Scientist: The target is a DUF2849 domain-containing protein from Pseudomonadota: MTSPLQRKLKISGPTVVTANRLADGISVWLTATGGWSETIAQAAVGTTSDEVLRLLDIAHADEITAVGAYPAPAVLAADGTPQPANLRERIRVTGPTISLPGAA

The starting nanobody, numbered sequentially along its chain, is: QVQLQESGGGLVQAGGSLRLSCTVSGRISSSLNLGWFRQAAGKGREFVAAMSWSVDITYHTDSVKGRFTISKDSAKNTMYLQMNSLKPEDTAVYYCAHALFWVSGWAPEDVDNWGQGTQVTVSS

Here is the predicted structure of the unmutated complex.
Amino acid sequence: MTSPLQRKLKISGPTVVTANRLADGISVWLTATGGWSETIAQAAVGTTSDEVLRLLDIAHADEITAVGAYPAPAVLAADGTPQPANLRERIRVTGPTISLPGAA
Amino acid sequence: QVQLQESGGGLVQAGGSLRLSCTVSGRISSSLNLGWFRQAAGKGREFVAAMSWSVDITYHTDSVKGRFTISKDSAKNTMYLQMNSLKPEDTAVYYCAHALFWVSGWAPEDVDNWGQGTQVTVSS
């Protein structure tokens, strides 16, 4: 990084920060209090690039708990509840449990 | 940093109406998540309603749905709570609240800045 340029993040709308919990590898979502939830419904939602960058900074400060944090597109239901906005993020919410491939 | 000042509280008869205002000052971003909580004597702060100024979402708790309406006047940096068909159970200190991020199901722990509160008293 060569200059004091501000970080820029392009977002397409409501955005949540998601990662994988280090202890067991499951998908988690960053909450407004700086914790991690196993449900996207509890995620903090950023609606501007500055808000999402702040969420990312919070997540990256806690990489011992959850790794690989990234901004994921979300849509808000009528009651304001965040939901996955694309197939990749839906799979993270509804994908197989950690026991699926090890059922044998 | 965002600063919040409530006004418009007072004494009103049951069935009456009241309009609360929350004026926002300080470092105002283009995206504000603002809401109302209330606290009755001896109880915790209870979510009433919230809105996002950036994505045009509003939400009201079930007990006030249809009676209370949250709204804004962006030119005045002011959020309102129009309270109609007031009941004695609505008696409380009403707080304006600001959250850095939108969340589903606002709890007091999600709030980053509070106003000082304004008393609403509904008599029978």

Colleague: All structures and outcomes here are computed predictions, and none has been confirmed by experiment.

Scientist: What does V55L/S104P do to the nanobody?

Colleague: It is predicted to weaken binding. In CDR2, Leu55 keeps valine's contact with target Thr47 and also reaches Pro14 and Leu76. In CDR3, Pro104 rests against target Thr81 and Pro82, but lacks serine's hydrogen bond to Thr81. Proline also restricts the backbone, which may cost more than the added packing returns. The starting design remains the baseline.

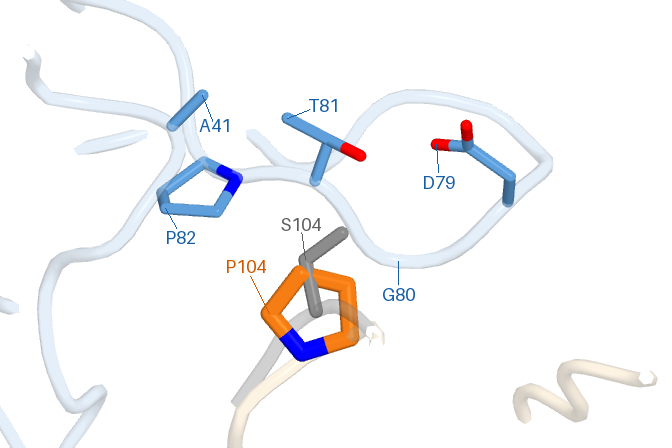
S104P near target Thr81 and Pro82, with the old side chain gray, the new one orange and target residues blue. Throughout, dashed lines are the polar contacts of just the one model drawn; a bond that most other predictions lack is treated as absent in the text.

Scientist: How about S31N/S104A?

Colleague: This mutant is predicted to strengthen binding greatly, and becomes the baseline. In CDR1, Ser31 hydrogen-bonds to target Glu51, while the longer amide of Asn31 bridges Glu51 and Thr47. Ala104 still packs against target Thr81 without a hydroxyl, so serine's hydrogen bond there appears dispensable. The new bridge is a plausible source of the gain, though either substitution could contribute.

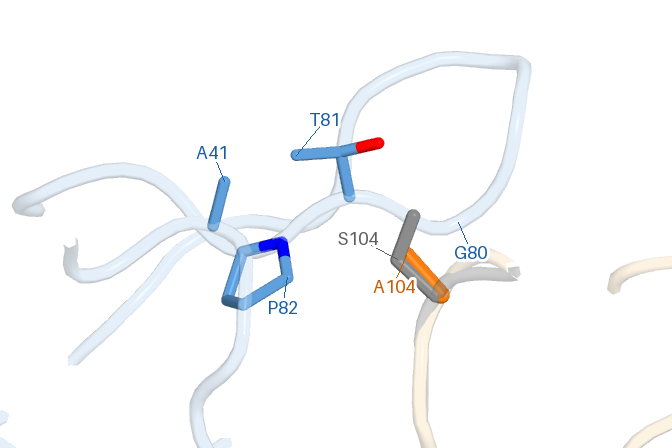
S104A beside target Ala41, Gly80, Thr81 and Pro82.

Scientist: And F101Y/D110W, both in CDR3?

Colleague: The pair is predicted to weaken binding sharply. Phe101 lies against target Ala44 and the helix carrying Glu51, Arg54, Leu55 and Ile58. Tyr101 loses Arg54 and Ile58, perhaps because its hydroxyl fits poorly among those largely nonpolar surfaces. Asp110 only grazes target Ala32 and Thr33, whereas Trp110 packs against both and Thr31. More contact at that edge does not rescue the mutant, so the baseline stands.

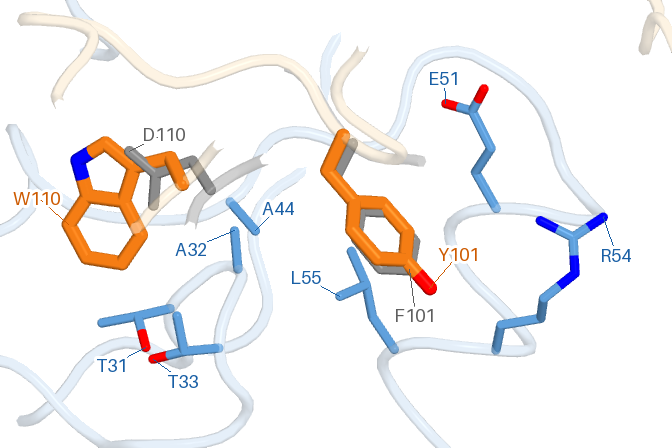
F101Y/D110W with target Thr31, Ala32, Thr33, Ala44, Glu51, Arg54 and Leu55.

Scientist: What happens with V55L/A104N?

Colleague: It is predicted to weaken binding severely, and is set aside. In the baseline, Val55 touches target Thr47 and Ala104 touches Thr81, but the mutant has no reliable placement from which to read new contacts. Asparagine may be too bulky where alanine sits, though that is only an inference.

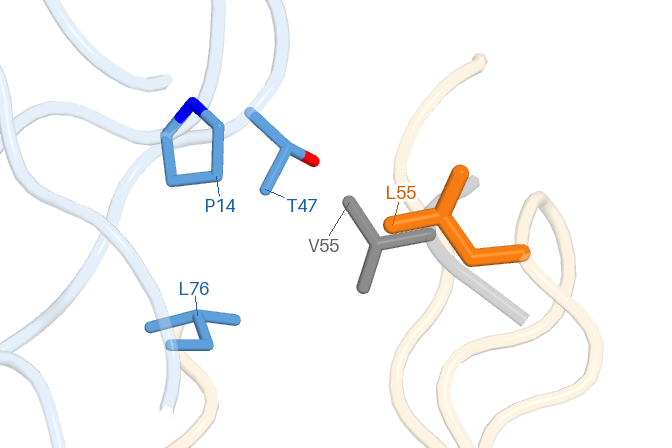
V55L overlaid on the baseline pose, near target Pro14, Thr47 and Leu76.

Scientist: What about N31L/F101W?

Colleague: Binding is predicted to weaken greatly, so the baseline stays. How this mutant would dock is uncertain. Leucine cannot form the hydrogen bonds that Asn31 makes to target Thr47 and Glu51, and tryptophan may be too large for the place Phe101 fills. Either could account for the loss.

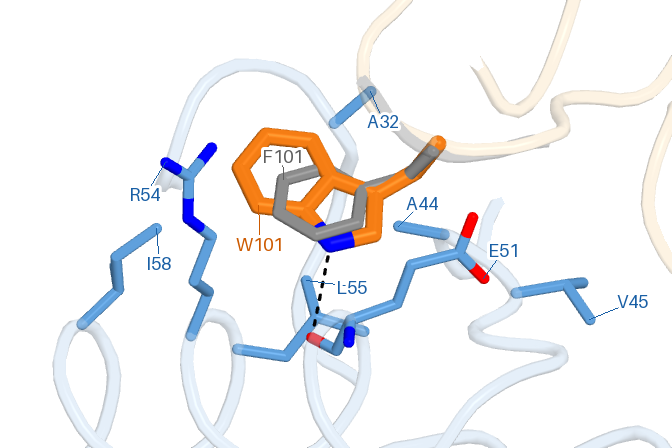
F101W among target Ala44, Val45, Glu51, Arg54, Leu55 and Ile58.

Scientist: And L100D/F101W?

Colleague: This too is predicted to weaken binding greatly and is dropped, with no dependable model of the complex. Leu100, in CDR3, only brushes target Glu51, so little direct contact is at stake there. Both mutants carrying Trp101 fare badly, which casts suspicion on the larger ring, although it never appears alone.

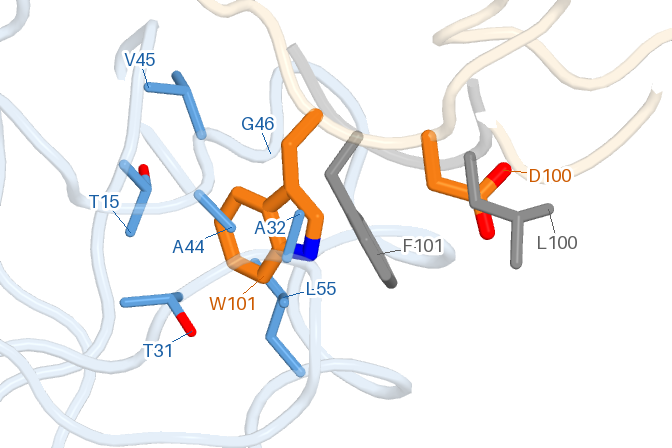
L100D/F101W overlaid on the baseline pose, near target Thr31, Ala32, Ala44, Val45 and Leu55.

Scientist: How does Y59P/L100F fare?

Colleague: It is predicted to strengthen binding, and both substitutions enter the baseline. Pro59, on the CDR2 side, packs against target Asp79 as tyrosine does. Phe100 lightly touches target Arg54 as well as Glu51, and the nanobody's Val55 now meets target Leu76. These small changes do not clearly explain the gain, though a subtle repositioning of the loops might.

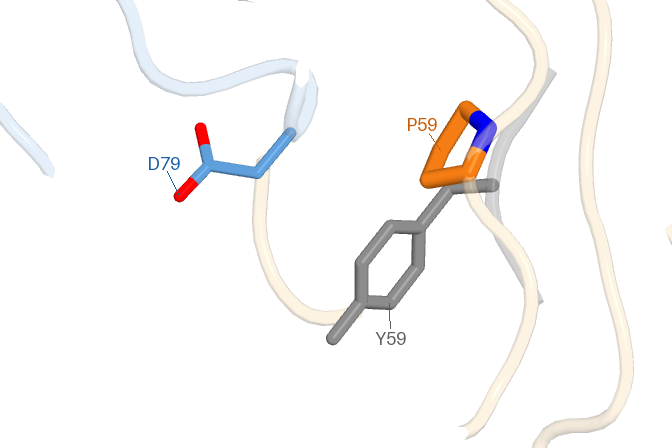
Y59P beside target Asp79.

Scientist: What comes of V55L/A107S?

Colleague: It is predicted to leave binding about the same, so the baseline is unchanged. Leu55 spans target Thr47 and Leu76, where valine packs on Leu76. Meanwhile, the nanobody's Ile57 loses target Gly80, and its Trp102 loses Leu76, so the gains and losses may cancel. Neither alanine nor serine at 107, in CDR3, makes lasting contact.

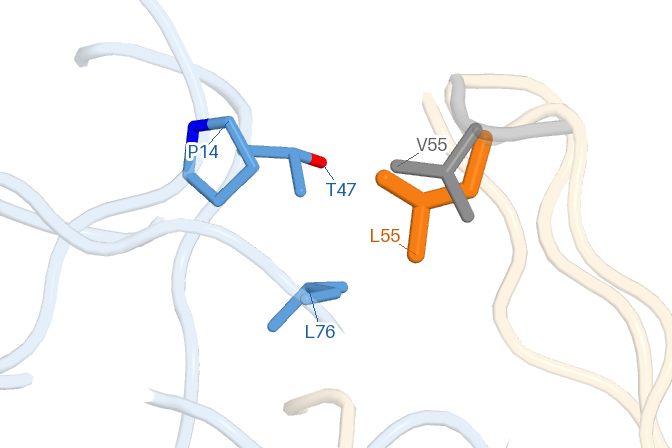
V55L with target Pro14, Thr47 and Leu76.

Scientist: What is the effect of W106P/P108I?

Colleague: It is predicted to weaken binding drastically, and is discarded. Neither Trp106 nor Pro108 touches the target consistently, yet the mutant cannot be placed with any certainty. Removing a large aromatic residue and shifting a proline could reshape CDR3, displacing the residues that do make contact.

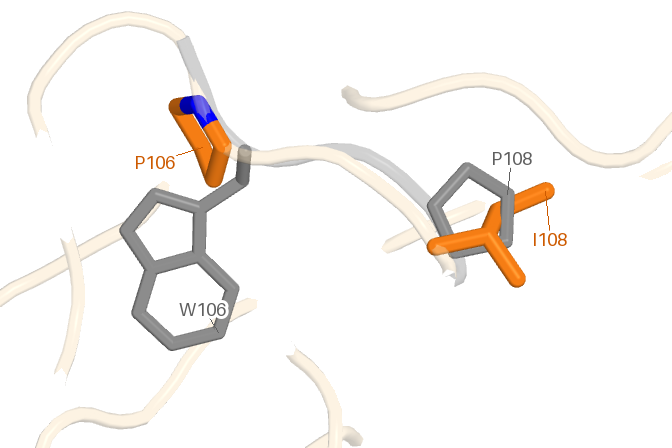
W106P/P108I overlaid on the baseline pose, with no target residue close enough to draw.

Scientist: And W102P/D110K?

Colleague: The baseline holds, because this mutant is predicted to weaken binding greatly. Its docking is unresolved. Trp102 of CDR3 packs against target Val45, Leu76 and Gly80, hydrogen-bonds to the Gly80 backbone, and pairs its own backbone with that of Val45. Proline has neither the indole ring nor a backbone NH, so it probably disrupts much of this. Lys110 also reverses a charge near target Ala32 and Thr33, with an effect that cannot be separated.

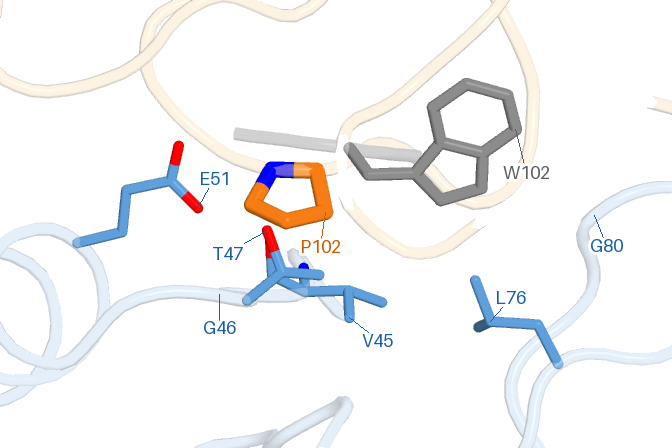
W102P overlaid on the baseline pose, near target Val45, Gly46, Leu76 and Gly80.

Scientist: How does I57W/F101P compare?

Colleague: It is predicted to weaken binding severely, gives no trustworthy arrangement, and is not kept. Ile57 of CDR2 fits against target Leu76 and Gly80, where tryptophan may crowd it out. Proline at 101 would take the aromatic ring off the target helix and constrain the backbone right beside Trp102.

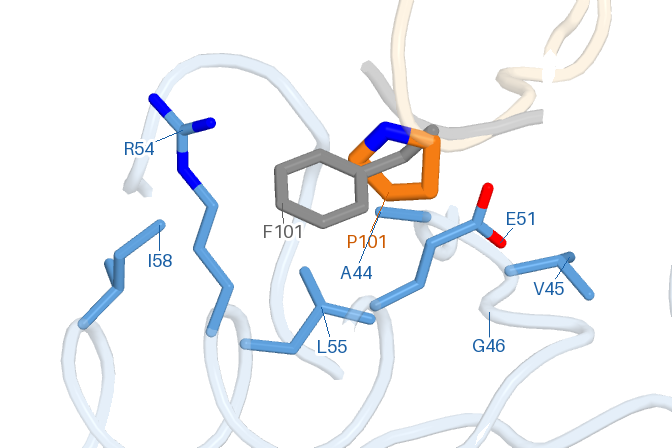
F101P overlaid on the baseline pose, near target Ala44, Glu51, Arg54, Leu55 and Ile58.

Scientist: What about P59E/F100G?

Colleague: Here again binding is predicted to weaken sharply, and the baseline remains. Without a credible complex, I can only suggest causes. Glutamate puts a negative charge where Pro59 meets target Asp79, inviting repulsion. Glycine removes the light touch of Phe100 on target Glu51 and Arg54, and could loosen the loop just ahead of Phe101.

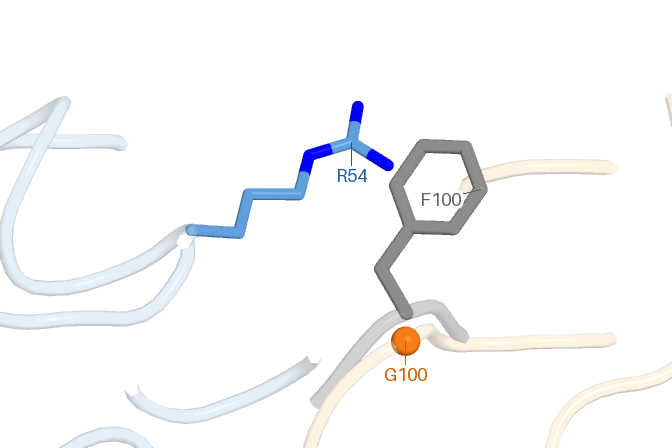
F100G overlaid on the baseline pose, beside target Arg54.

Scientist: And S54L/F100E?

Colleague: Binding is predicted to stay roughly level, so neither substitution is adopted. In CDR2, Ser54 hydrogen-bonds to target Thr47, while Leu54 merely skims Thr47 and Thr48. Glu100 replaces phenylalanine's glancing contacts with a salt bridge to target Arg54. One polar interaction may be compensating for the other, or both may matter little.

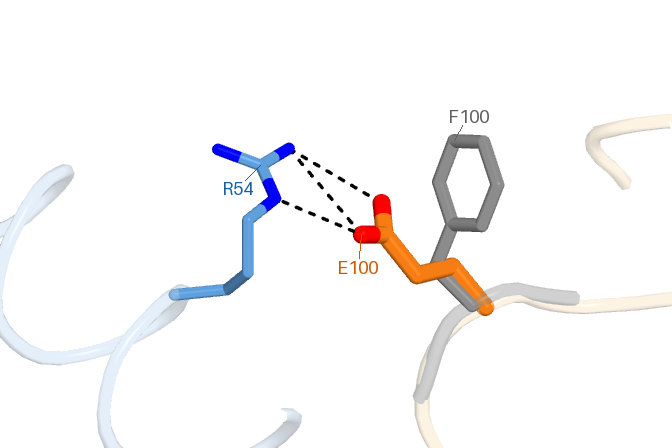
F100E beside target Arg54.

Scientist: What does N31S/I57V do?

Colleague: It is predicted to weaken binding, and the baseline is retained. Ser31 keeps the hydrogen bond to target Glu51 but gives up asparagine's bond to Thr47. The shorter Val57 still touches target Leu76 but no longer Gly80. This fits the idea that the reach of Asn31 helps, although the trimmed isoleucine may share the blame.

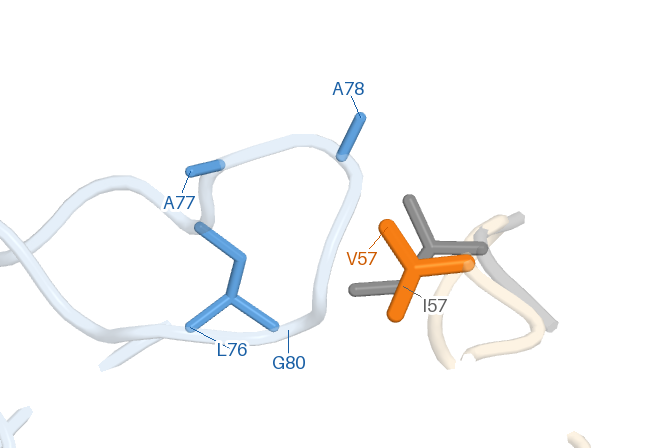
I57V near target Leu76, Ala77, Ala78 and Gly80.

Scientist: How about I57Q/F101T?

Colleague: That combination is predicted to weaken binding greatly and is left behind, its placement being unreliable. Glutamine brings a polar amide to the spot where Ile57 meets target Leu76. Threonine is probably too small and polar to cover the surface from target Ala44 to Ile58 as Phe101 does.

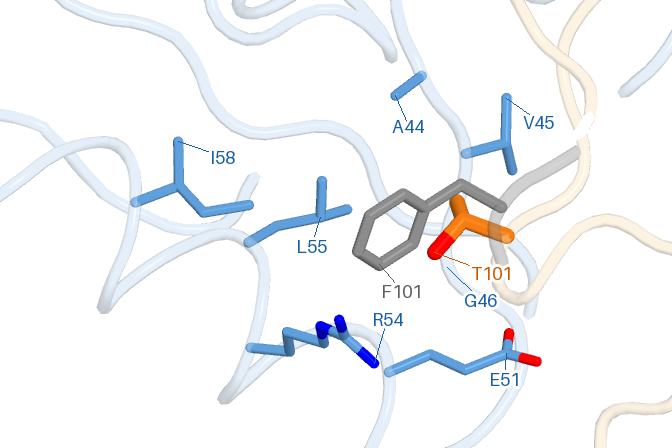
F101T overlaid on the baseline pose, near target Ala44, Glu51, Arg54, Leu55 and Ile58.

Scientist: And V55L/A99L?

Colleague: It is predicted to strengthen binding, and becomes the baseline. Leu55 adds target Thr47 to valine's contact with Leu76, while the nanobody's Ile57 loses Gly80 and Trp102 loses Leu76. The same shifts occur in V55L/A107S with no net benefit, so they do not explain the gain. Position 99 makes no lasting target contact as alanine or leucine, but the larger side chain might brace CDR3 from within.

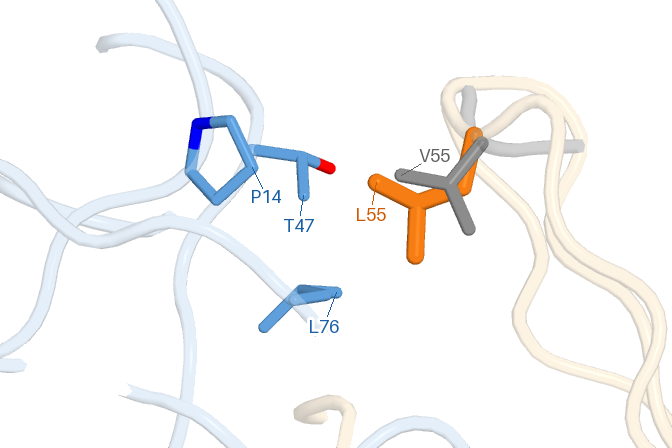
V55L against target Pro14, Thr47 and Leu76.

Scientist: Which design is best overall?

Colleague: The one carrying S31N/V55L/Y59P/A99L/L100F/S104A. It has a confidently modelled interface and is predicted to bind far more strongly than the start. Its sequence is: QVQLQESGGGLVQAGGSLRLSCTVSGRISSNLNLGWFRQAAGKGREFVAAMSWSLDITPHTDSVKGRFTISKDSAKNTMYLQMNSLKPEDTAVYYCAHLFFWVAGWAPEDVDNWGQGTQVTVSS

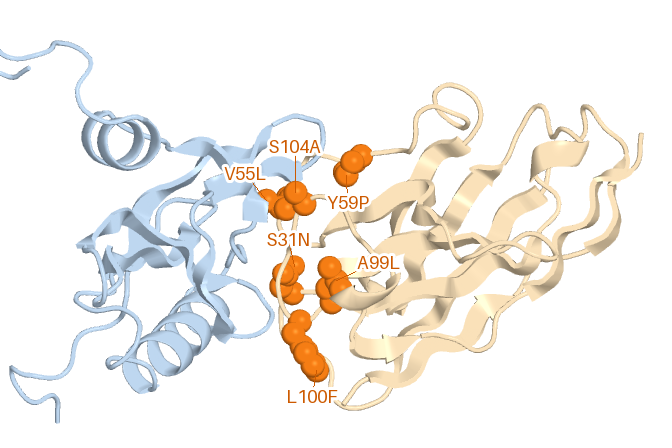
The final complex, with the target pale blue, the nanobody pale orange and side chains that differ from the start as orange spheres.

Scientist: So what does this target want from a binder?

Colleague: The predictions favor an aromatic core in CDR3, with Phe101 against target Ala44 and the helix from Glu51 to Ile58, and Trp102 packing and hydrogen-bonding at target Val45 and Gly80. Around it, they favor an amide at 31 bridging target Thr47 and Glu51, with Ser54 also bonding to Thr47. Aliphatic side chains at 55 and 57 cover target Leu76, proline at 59 meets Asp79, and a small alanine at 104 suits Thr81. Leu99 and Phe100 may help indirectly, and glutamate is tolerated at 100 when paired with S54L.

Substitutions come in pairs throughout, so individual verdicts are tentative. Still, the predictions argue against replacing Phe101 or Trp102, putting an acid next to target Asp79, going beyond a small side chain at 104, or disturbing CDR3 with new prolines or glycine, even at positions that hardly meet the target.